Mutating a nanobody against a halobacterial output domain

The target is a halobacterial output domain-containing protein from unclassified Halobacteriales, possibly just one domain of it. Its site combines a largely nonpolar helical face, nearby aspartates and a strand with exposed backbone.

Target sequence: MESVPGRIVGRIVNEVARETGRDPVALPPLYEIVDPDALSVVVETLDNGTVAFRYAECEVALQSGEGIDVRPVDQSGDERTGASEHLE

Starting nanobody: QVQLQESGGGLVQSGGSLRLSCAASRNINTLFVVGWYRQAPGNQRELVASILRAGVVAYVDSVKGRFTISRDIAENTVYLQMNSLNPEDTAVYYCKGMARRGGETYEYWGKGTQVTVSS

Predicted complex (target, then binder):
């Protein structure tokens, strides 16, 4: 069994990979965004609280020891990506 | 060793604001997480807000939108801006930092600062 920090990292990466359709190994390393030990301490300590951050162009939200919600960042200033620069 | 010192507590009317400071005796960047905790009489100490490396922040739901945690690295200080205070925010507020050294985790606590919100 992986430690709690390793499980949280794996869960976040897998959920982002699923949401974006990308290979997990192609995603940026999560530890460059957030320290897994710090994340685990906070998630395990909060009583009815949330940690939220951007990772790999998604919004990631963690609830106290439970769900991981991942949504693409595609509605605000980041709309420049869908903008149309498409490609060629 | 890191020593943490809180300041900025006091008596305030409901709806008012206070800003707490947690000053570190050494480079605050050696702490991989800094958090504000509070304890009302008869209750357990609870985490209120934390700031992680790279500025990721977390809040307990009851203070989200009212409290803001921030860090000033040049001043070795973490702040908690508390707005729209209500009597249920009355507590002693403690600053906690955590560091790693030689594979071990160390906790450092301040002595606390009293916040009292009158109705």
């Amino acid at each position: 069994m992986e430690s709690v920090p390793g499980r949280i990292v794996g869960r976040i990466v897998n959920e982002v990979a699923r949401e974006t359709g990308r290979d997990p190994v192609a995603l940026p390393p999560l530890y460059e965004i957030v320290d897994p030990d710090a994340l685990s301490v906070v998630v395990e300590t909060l009583d009815n609280g949330t940690v939220a951050f951007r990772y790999a162009e998604c919004e990631v939200a963690l609830q106290s020891g439970e769900g991981i919600d991942v949504r693409p960042v595609d509605q605000s200033g980041d709309e420049r990506t869908g903008a149309s620069e498409h490609l060629e | 060793q890191v020593q943490l010192q809180e300041s900025g507590g006091g008596l305030v009317q409901s709806g008012g604001s206070l800003r707490l400071s947690c000053a570190a005796s050494r480079n605050i960047n050696t702490l991989f997480v800094v958090g504000w905790y509070r304890q009302a009489p008869g209750n357990q100490r609870e985490l209120v807000a934390s700031i992680l490396r790279a500025g990721v922040v977390a809040y307990v739901d009851s203070v989200k939108g009212r409290f803001t945690i921030s860090r000033d690295i040049a001043e070795n200080t973490v702040y908690l801006q508390m707005n729209s205070l209500n009597p249920e925010d009355t507590a002693v507020y403690y600053c906690k930092g955590m560091a790693r050294r030689g594979g071990e985790t160390y906790e450092y606590w301040g002595k606390g600062t009293q916040v009292t919100v009158s109705s």

Every structure and binding outcome here is computed; none is measured. Numbering runs sequentially along each chain, without an antibody scheme. Residues belong to the nanobody unless marked as the target's. Each trial mutates the incumbent, the best design so far, and is compared with it.

Problem 1. In CDR1, V33 grazes target A38 and V42. In CDR2, L52 meets target A38 and A58 meets target V51, while M98 in CDR3 rests against target V41. How do V33->G, L52->I, A58->V and M98->Y together affect the predicted favourability of binding?

Solution. It falls sharply, and no reliable pose emerges. Several nonpolar contacts are reshaped at once, so no single mutation can be blamed.

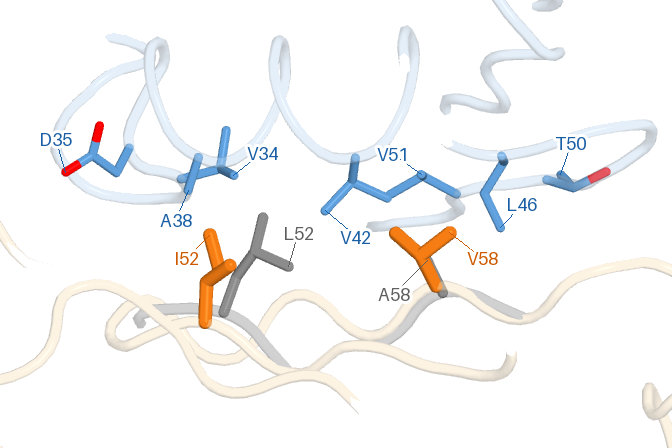
A58->V and L52->I are laid onto the earlier pose near target A38, V42 and V51, with old side chains gray, new ones orange and target residues blue. The close-ups each come from a single predicted structure, whose polar contacts are dashed; the discussion ignores those that don't recur across predictions.

Problem 2. In CDR2, S50 touches target V42, V57 brushes target V51 and A52, and A58 meets target V51. R100 in CDR3 forms salt bridges with target D35 and D37. Is a variant with S50->D, V57->E, A58->L and R100->H likely to gain or lose affinity?

Solution. It is likely to lose a great deal, and its placement is uncertain. Adding acids while removing an arginine plausibly suits this acidic site poorly, though the effects are not separated.

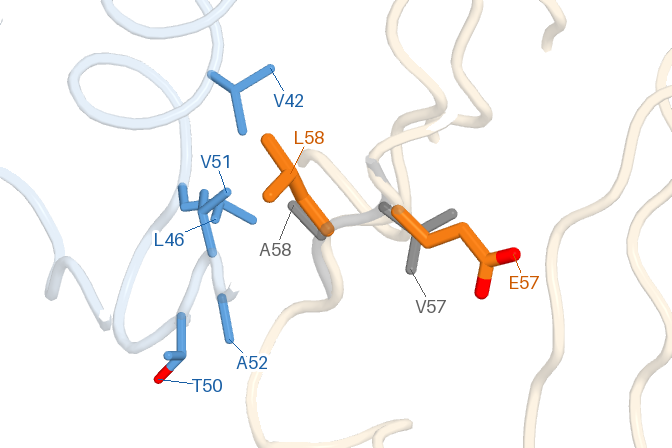
A58->L and V57->E are laid onto the earlier pose near target L46, V51 and A52.

Problem 3. F32 in CDR1 lies against target D37 and A38, and V33 grazes the same helix. Y59 in CDR2 makes a backbone hydrogen bond with target T50, and R100 pairs with the aspartates. Classify F32->M, V33->W, Y59->Q and R100->S together as predicted to enhance, reduce or preserve affinity.

Solution. They are predicted to reduce it greatly, leaving no dependable pose. Lost charge pairing or tryptophan's bulk could each contribute.

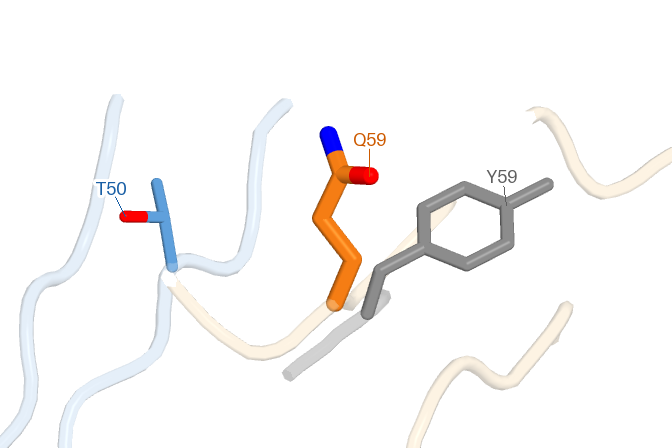
Y59->Q is shown beside target T50.

Problem 4. V33 lightly contacts the target helix, R53 in CDR2 brushes target D35, and A58 and Y59 lie along target V51 and T50. What do V33->Y, R53->K, A58->I and Y59->R do to the computed favourability of binding?

Solution. It drops steeply, and the complex cannot be modelled with confidence. Crowding at 33 or 58 is one possible cause.

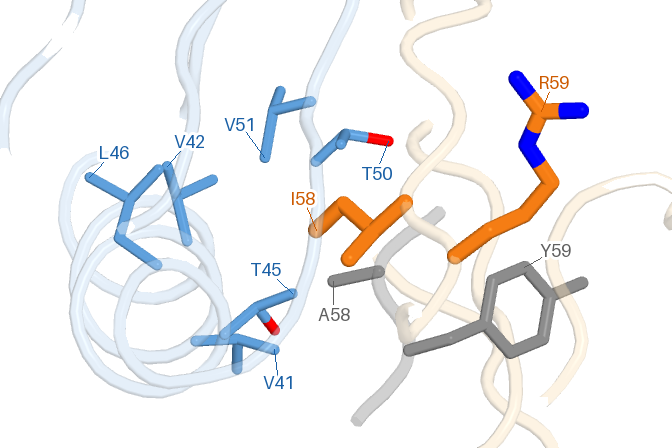
A58->I and Y59->R are shown near target L46, T50 and V51.

Problem 5. R100 bridges to target D35 and D37 and also leans against the latter. Assess whether R100->F alone is likely to gain or lose affinity.

Solution. It is likely to lose affinity. Phenylalanine still lies against target D37, but the salt bridges vanish. L52 gains contact with target V42 and V57 a backbone bond with target A52, which apparently cannot make up for the missing charge.

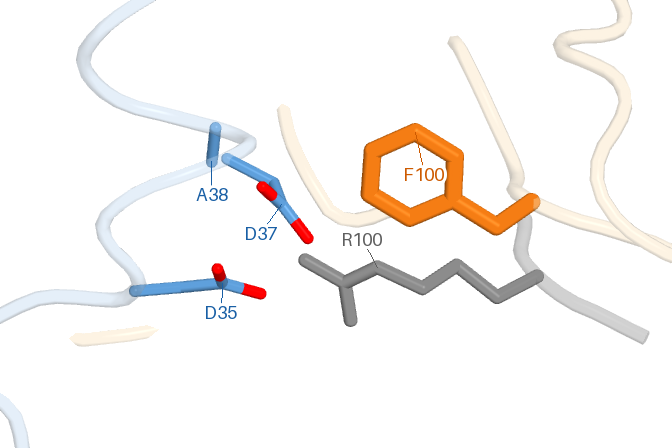
R100->F is shown with target D35, D37 and A38.

Problem 6. F32 and L52 both meet target A38, Y59 bonds to target T50, and R100 pairs with the aspartates. Is the combination F32->L, L52->Y, Y59->F and R100->F predicted to be affinity-enhancing, affinity-reducing or neutral?

Solution. The prediction is strongly affinity-reducing, with no trustworthy pose. R100->F costs less alone, so the other mutations probably add to the damage.

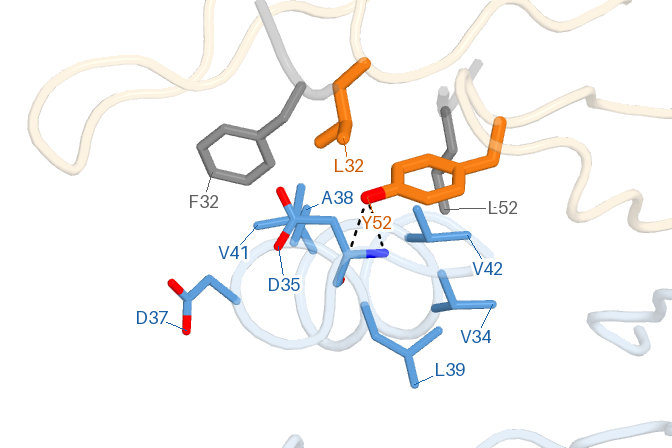
L52->Y and F32->L are shown near target D37, A38 and L39.

Problem 7. The ring of F32 covers target D37 and A38. How does F32->P affect the predicted favourability of binding?

Solution. It goes down. Proline only skims target D35 and A38. Framework Y37 loses target T45, and R100 loses its bridge to target D35, despite new contacts from L52, V57 and K64. Proline probably covers too little of the helix and may reshape CDR1.

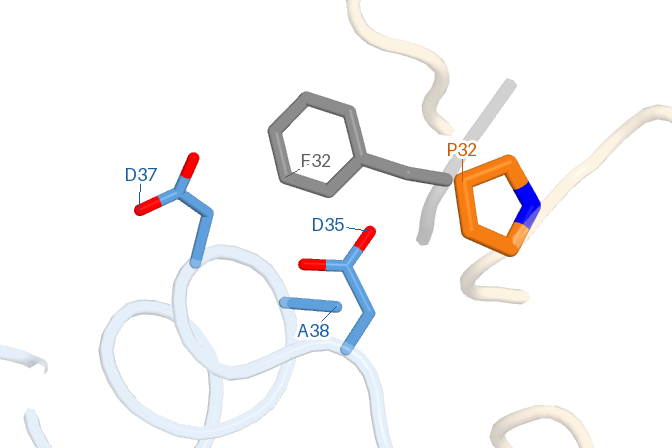
F32->P is shown with target D35, D37 and A38.

Problem 8. Y59 is hydrogen-bonded to target T50, backbone to backbone. Is Y59->H likely to gain or lose affinity?

Solution. A loss is likely. Histidine keeps the backbone bond, so the contacts do not explain the result.

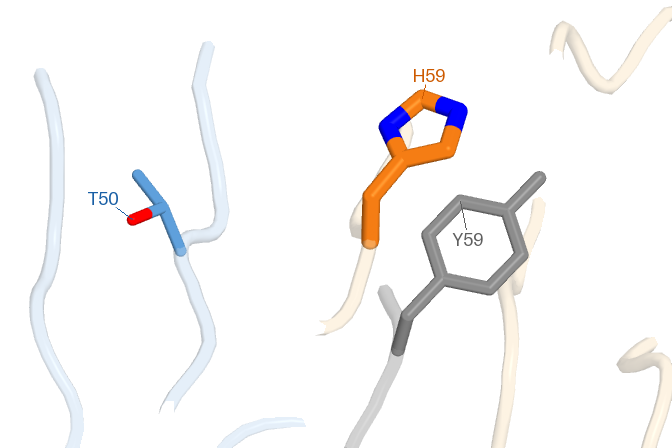
Y59->H is shown beside target T50.

Problem 9. V33 just reaches target A38 and V42. Classify the predicted effect of V33->I on affinity.

Solution. It is affinity-enhancing in the model, and this variant becomes the incumbent. Isoleucine settles against target A38, V41 and V42. Its extra carbon probably fills a gap over the nonpolar helical face. Glycine, tryptophan and tyrosine here appear only in combinations, so their individual effects are unknown.

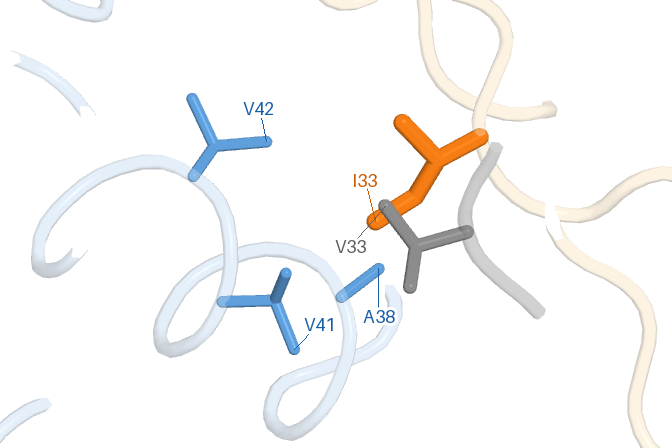
V33->I is shown with target A38, V41 and V42.

Problem 10. In the new incumbent, V57 makes a backbone hydrogen bond with target A52. How does the computed favourability of binding respond to V57->I?

Solution. It declines, and valine stays. The backbone bond persists, and no contact change accounts for the decline.

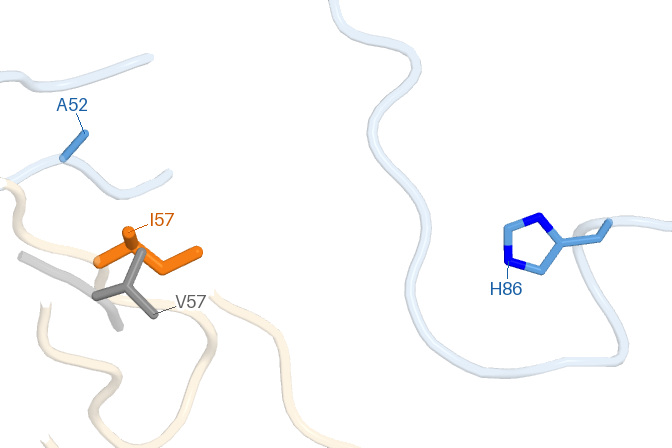
V57->I is shown with target A52 and H86.

Problem 11. A54 in CDR2 grazes target I33, V57 bonds to target A52, M98 rests against target V41, and E104 in CDR3 has no lasting target contact. Assess whether A54->S, V57->L, M98->E and E104->G together are likely to gain or lose affinity.

Solution. They are likely to gain affinity, and all four join I33 in the incumbent. S54 brushes target I33 and V34, L57 keeps the backbone bond, E98 only skims target V41, and G104 stays clear. These contacts offer no obvious explanation, and no one mutation can take the credit.

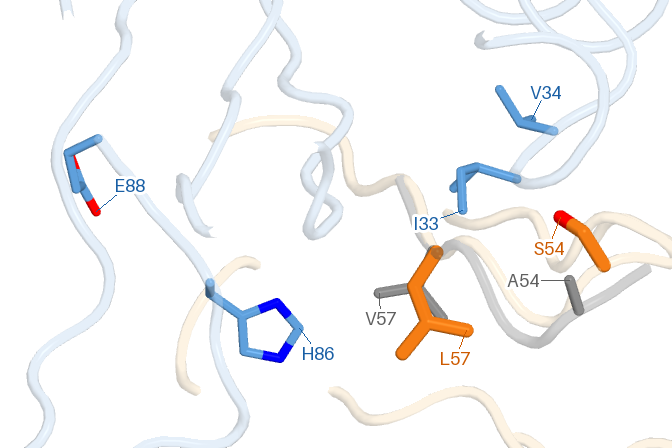
V57->L and A54->S are shown with target I33, V34, H86 and E88.

Problem 12. V56 in CDR2 nestles against target V34 and F53. Is V56->F predicted to enhance, reduce or preserve affinity?

Solution. It is predicted to reduce affinity severely, and no convincing pose remains. The ring is probably too large for a space that valine fits.

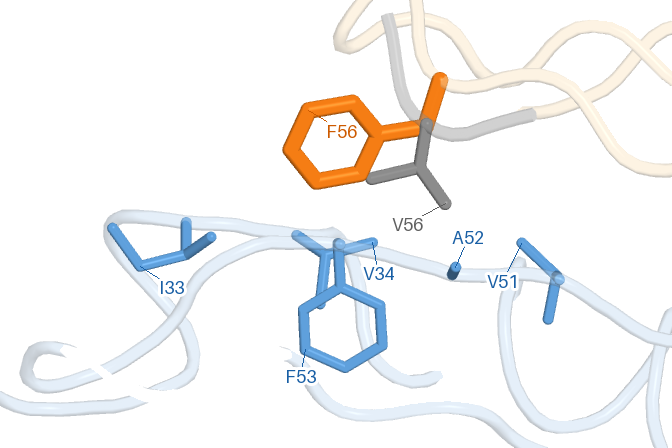
V56->F is shown near target V34 and F53.

Problem 13. S50 sits against target V42. What does S50->V do to the predicted favourability of binding?

Solution. It falls a long way. Valine still meets target V42, but the nanobody's I33 loses that contact and Y37 loses target T45. The branched side chain may hold the helix away from these neighbours.

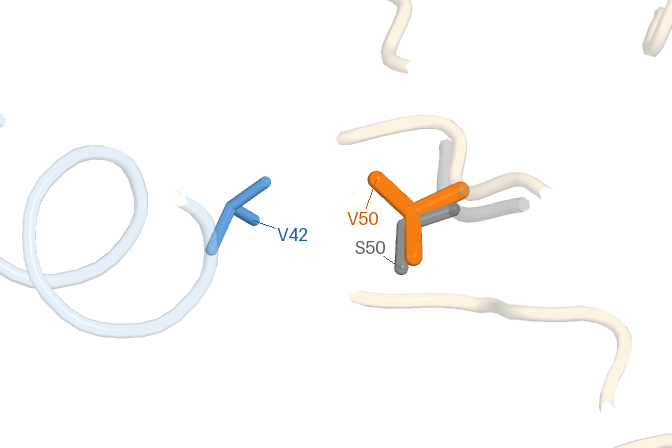
S50->V is shown with target V42.

Problem 14. L52 now lies against target A38 and L39. Is L52->N likely to gain or lose affinity?

Solution. It is likely to lose heavily, with no well-defined pose. Asparagine is near leucine in size but polar, and probably finds no hydrogen-bond partners among these nonpolar side chains.

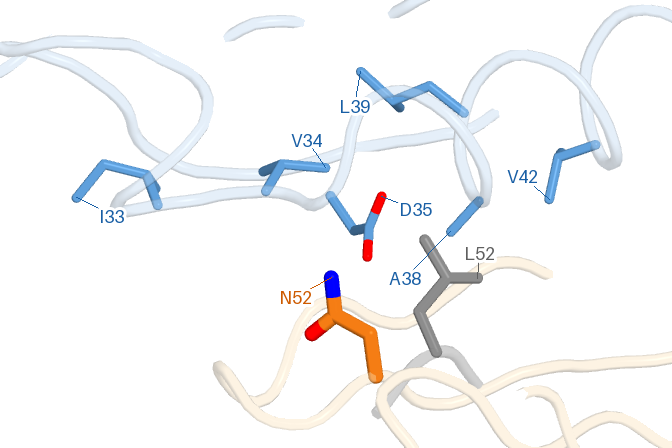
L52->N is shown near target A38, L39 and V42.

Problem 15. V56 meets target V34 and F53, L57 bonds to target A52, E98 skims target V41, and R100 pairs with the aspartates. Classify the expected effect of V56->W, L57->A, E98->F and R100->W on affinity.

Solution. A large reduction is expected, and the pose is unresolved. Aromatic replacements at 56 and 100 are each unfavourable alone, so both are plausible contributors.

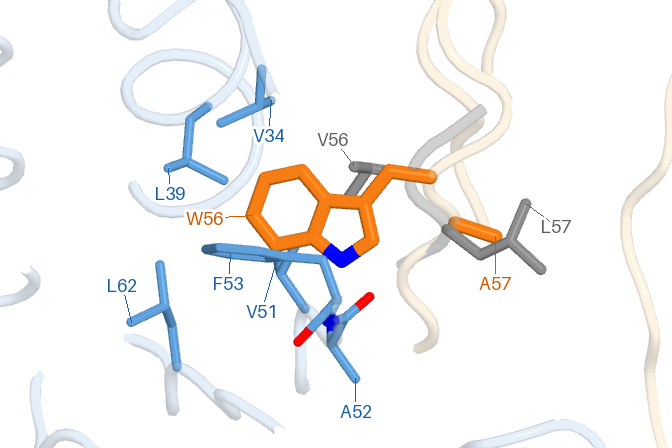
V56->W and L57->A are laid onto the earlier pose near target V34, A52 and F53.

Problem 16. The methyl group of A58 faces target V51. How does A58->F affect the modelled favourability of binding?

Solution. It drops sharply, without a credible pose. There is probably no room for a ring where CDR2 runs so close to the target strand.

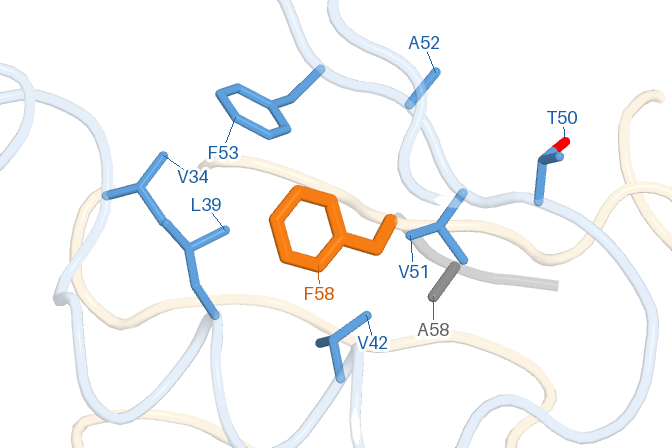
A58->F is shown near target L39, V42 and V51.

Problem 17. Y59 retains its backbone bond with target T50. Assess whether Y59->Q alone is likely to gain or lose affinity.

Solution. It is likely to lose affinity. The bond survives and L52 gains target V42, but S50 loses that contact and Y37 loses target T45. Since histidine also falls short, tyrosine may help support the binding surface.

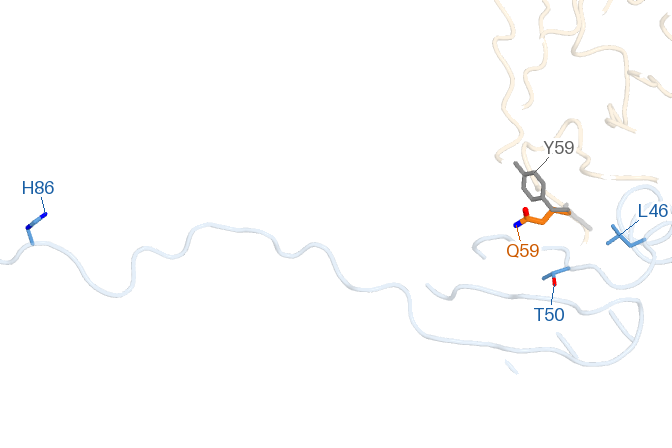
Y59->Q is shown with target L46, T50 and H86.

Problem 18. A58 sits against target V51. Is A58->L alone predicted to be affinity-enhancing, affinity-reducing or neutral?

Solution. It is predicted to be strongly affinity-reducing. Leucine reaches target V41, T45 and V51, and framework K64 meets target T50, but the pose shifts and the nanobody's I33 loses its hold on the helix. The added bulk seems to displace the binder, consistent with the poor showing of every variant enlarged at 58.

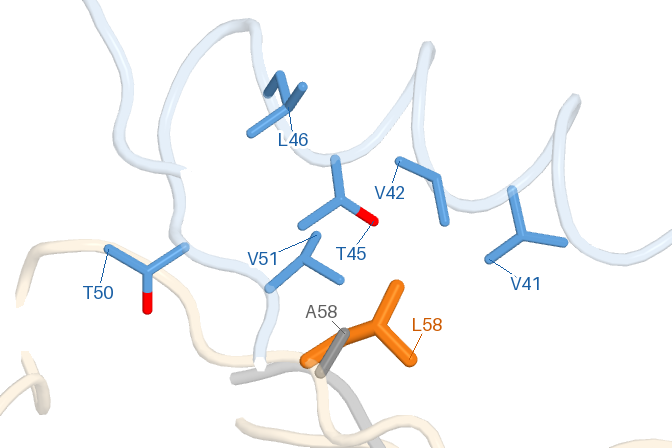
A58->L is shown with target V41, T45 and V51.

The best design overall comes from trial 11 and carries V33->I, A54->S, V57->L, M98->E and E104->G. It is predicted to bind far better than the start, with moderate confidence in its interface.

Final nanobody: QVQLQESGGGLVQSGGSLRLSCAASRNINTLFIVGWYRQAPGNQRELVASILRSGVLAYVDSVKGRFTISRDIAENTVYLQMNSLNPEDTAVYYCKGEARRGGGTYEYWGKGTQVTVSS

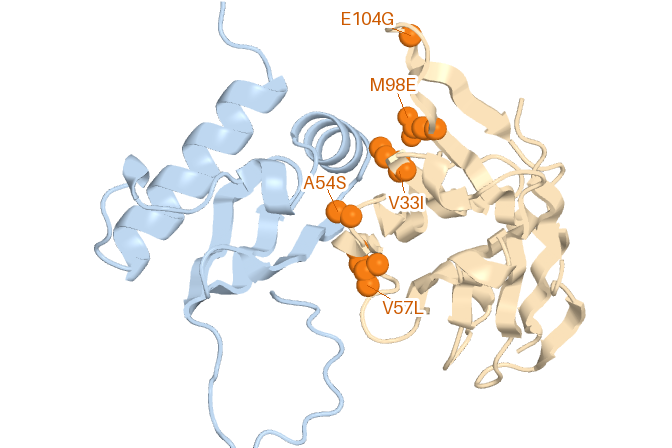
The final complex shows the target in pale blue, the binder in pale orange and side chains that differ from the start as orange spheres.

Over the target helix, the predictions favor closely fitting nonpolar side chains: phenylalanine at 32, isoleucine at 33 and leucine at 52, with framework Y37 and L47 against target T45. They also favor arginine at 100, paired with target D35 and D37.

Along the target strand, the favored design makes backbone bonds from L57, Y59 and framework D61 to target A52, T50 and N48. Tyrosine is preferred at 59, even though replacements can keep that bond. The tight positions favor modest side chains: serine at 50, valine at 56 and alanine at 58. The predictions argue against extra bulk at those positions, a polar residue at 52, proline at 32 and removing the positive charge at 100.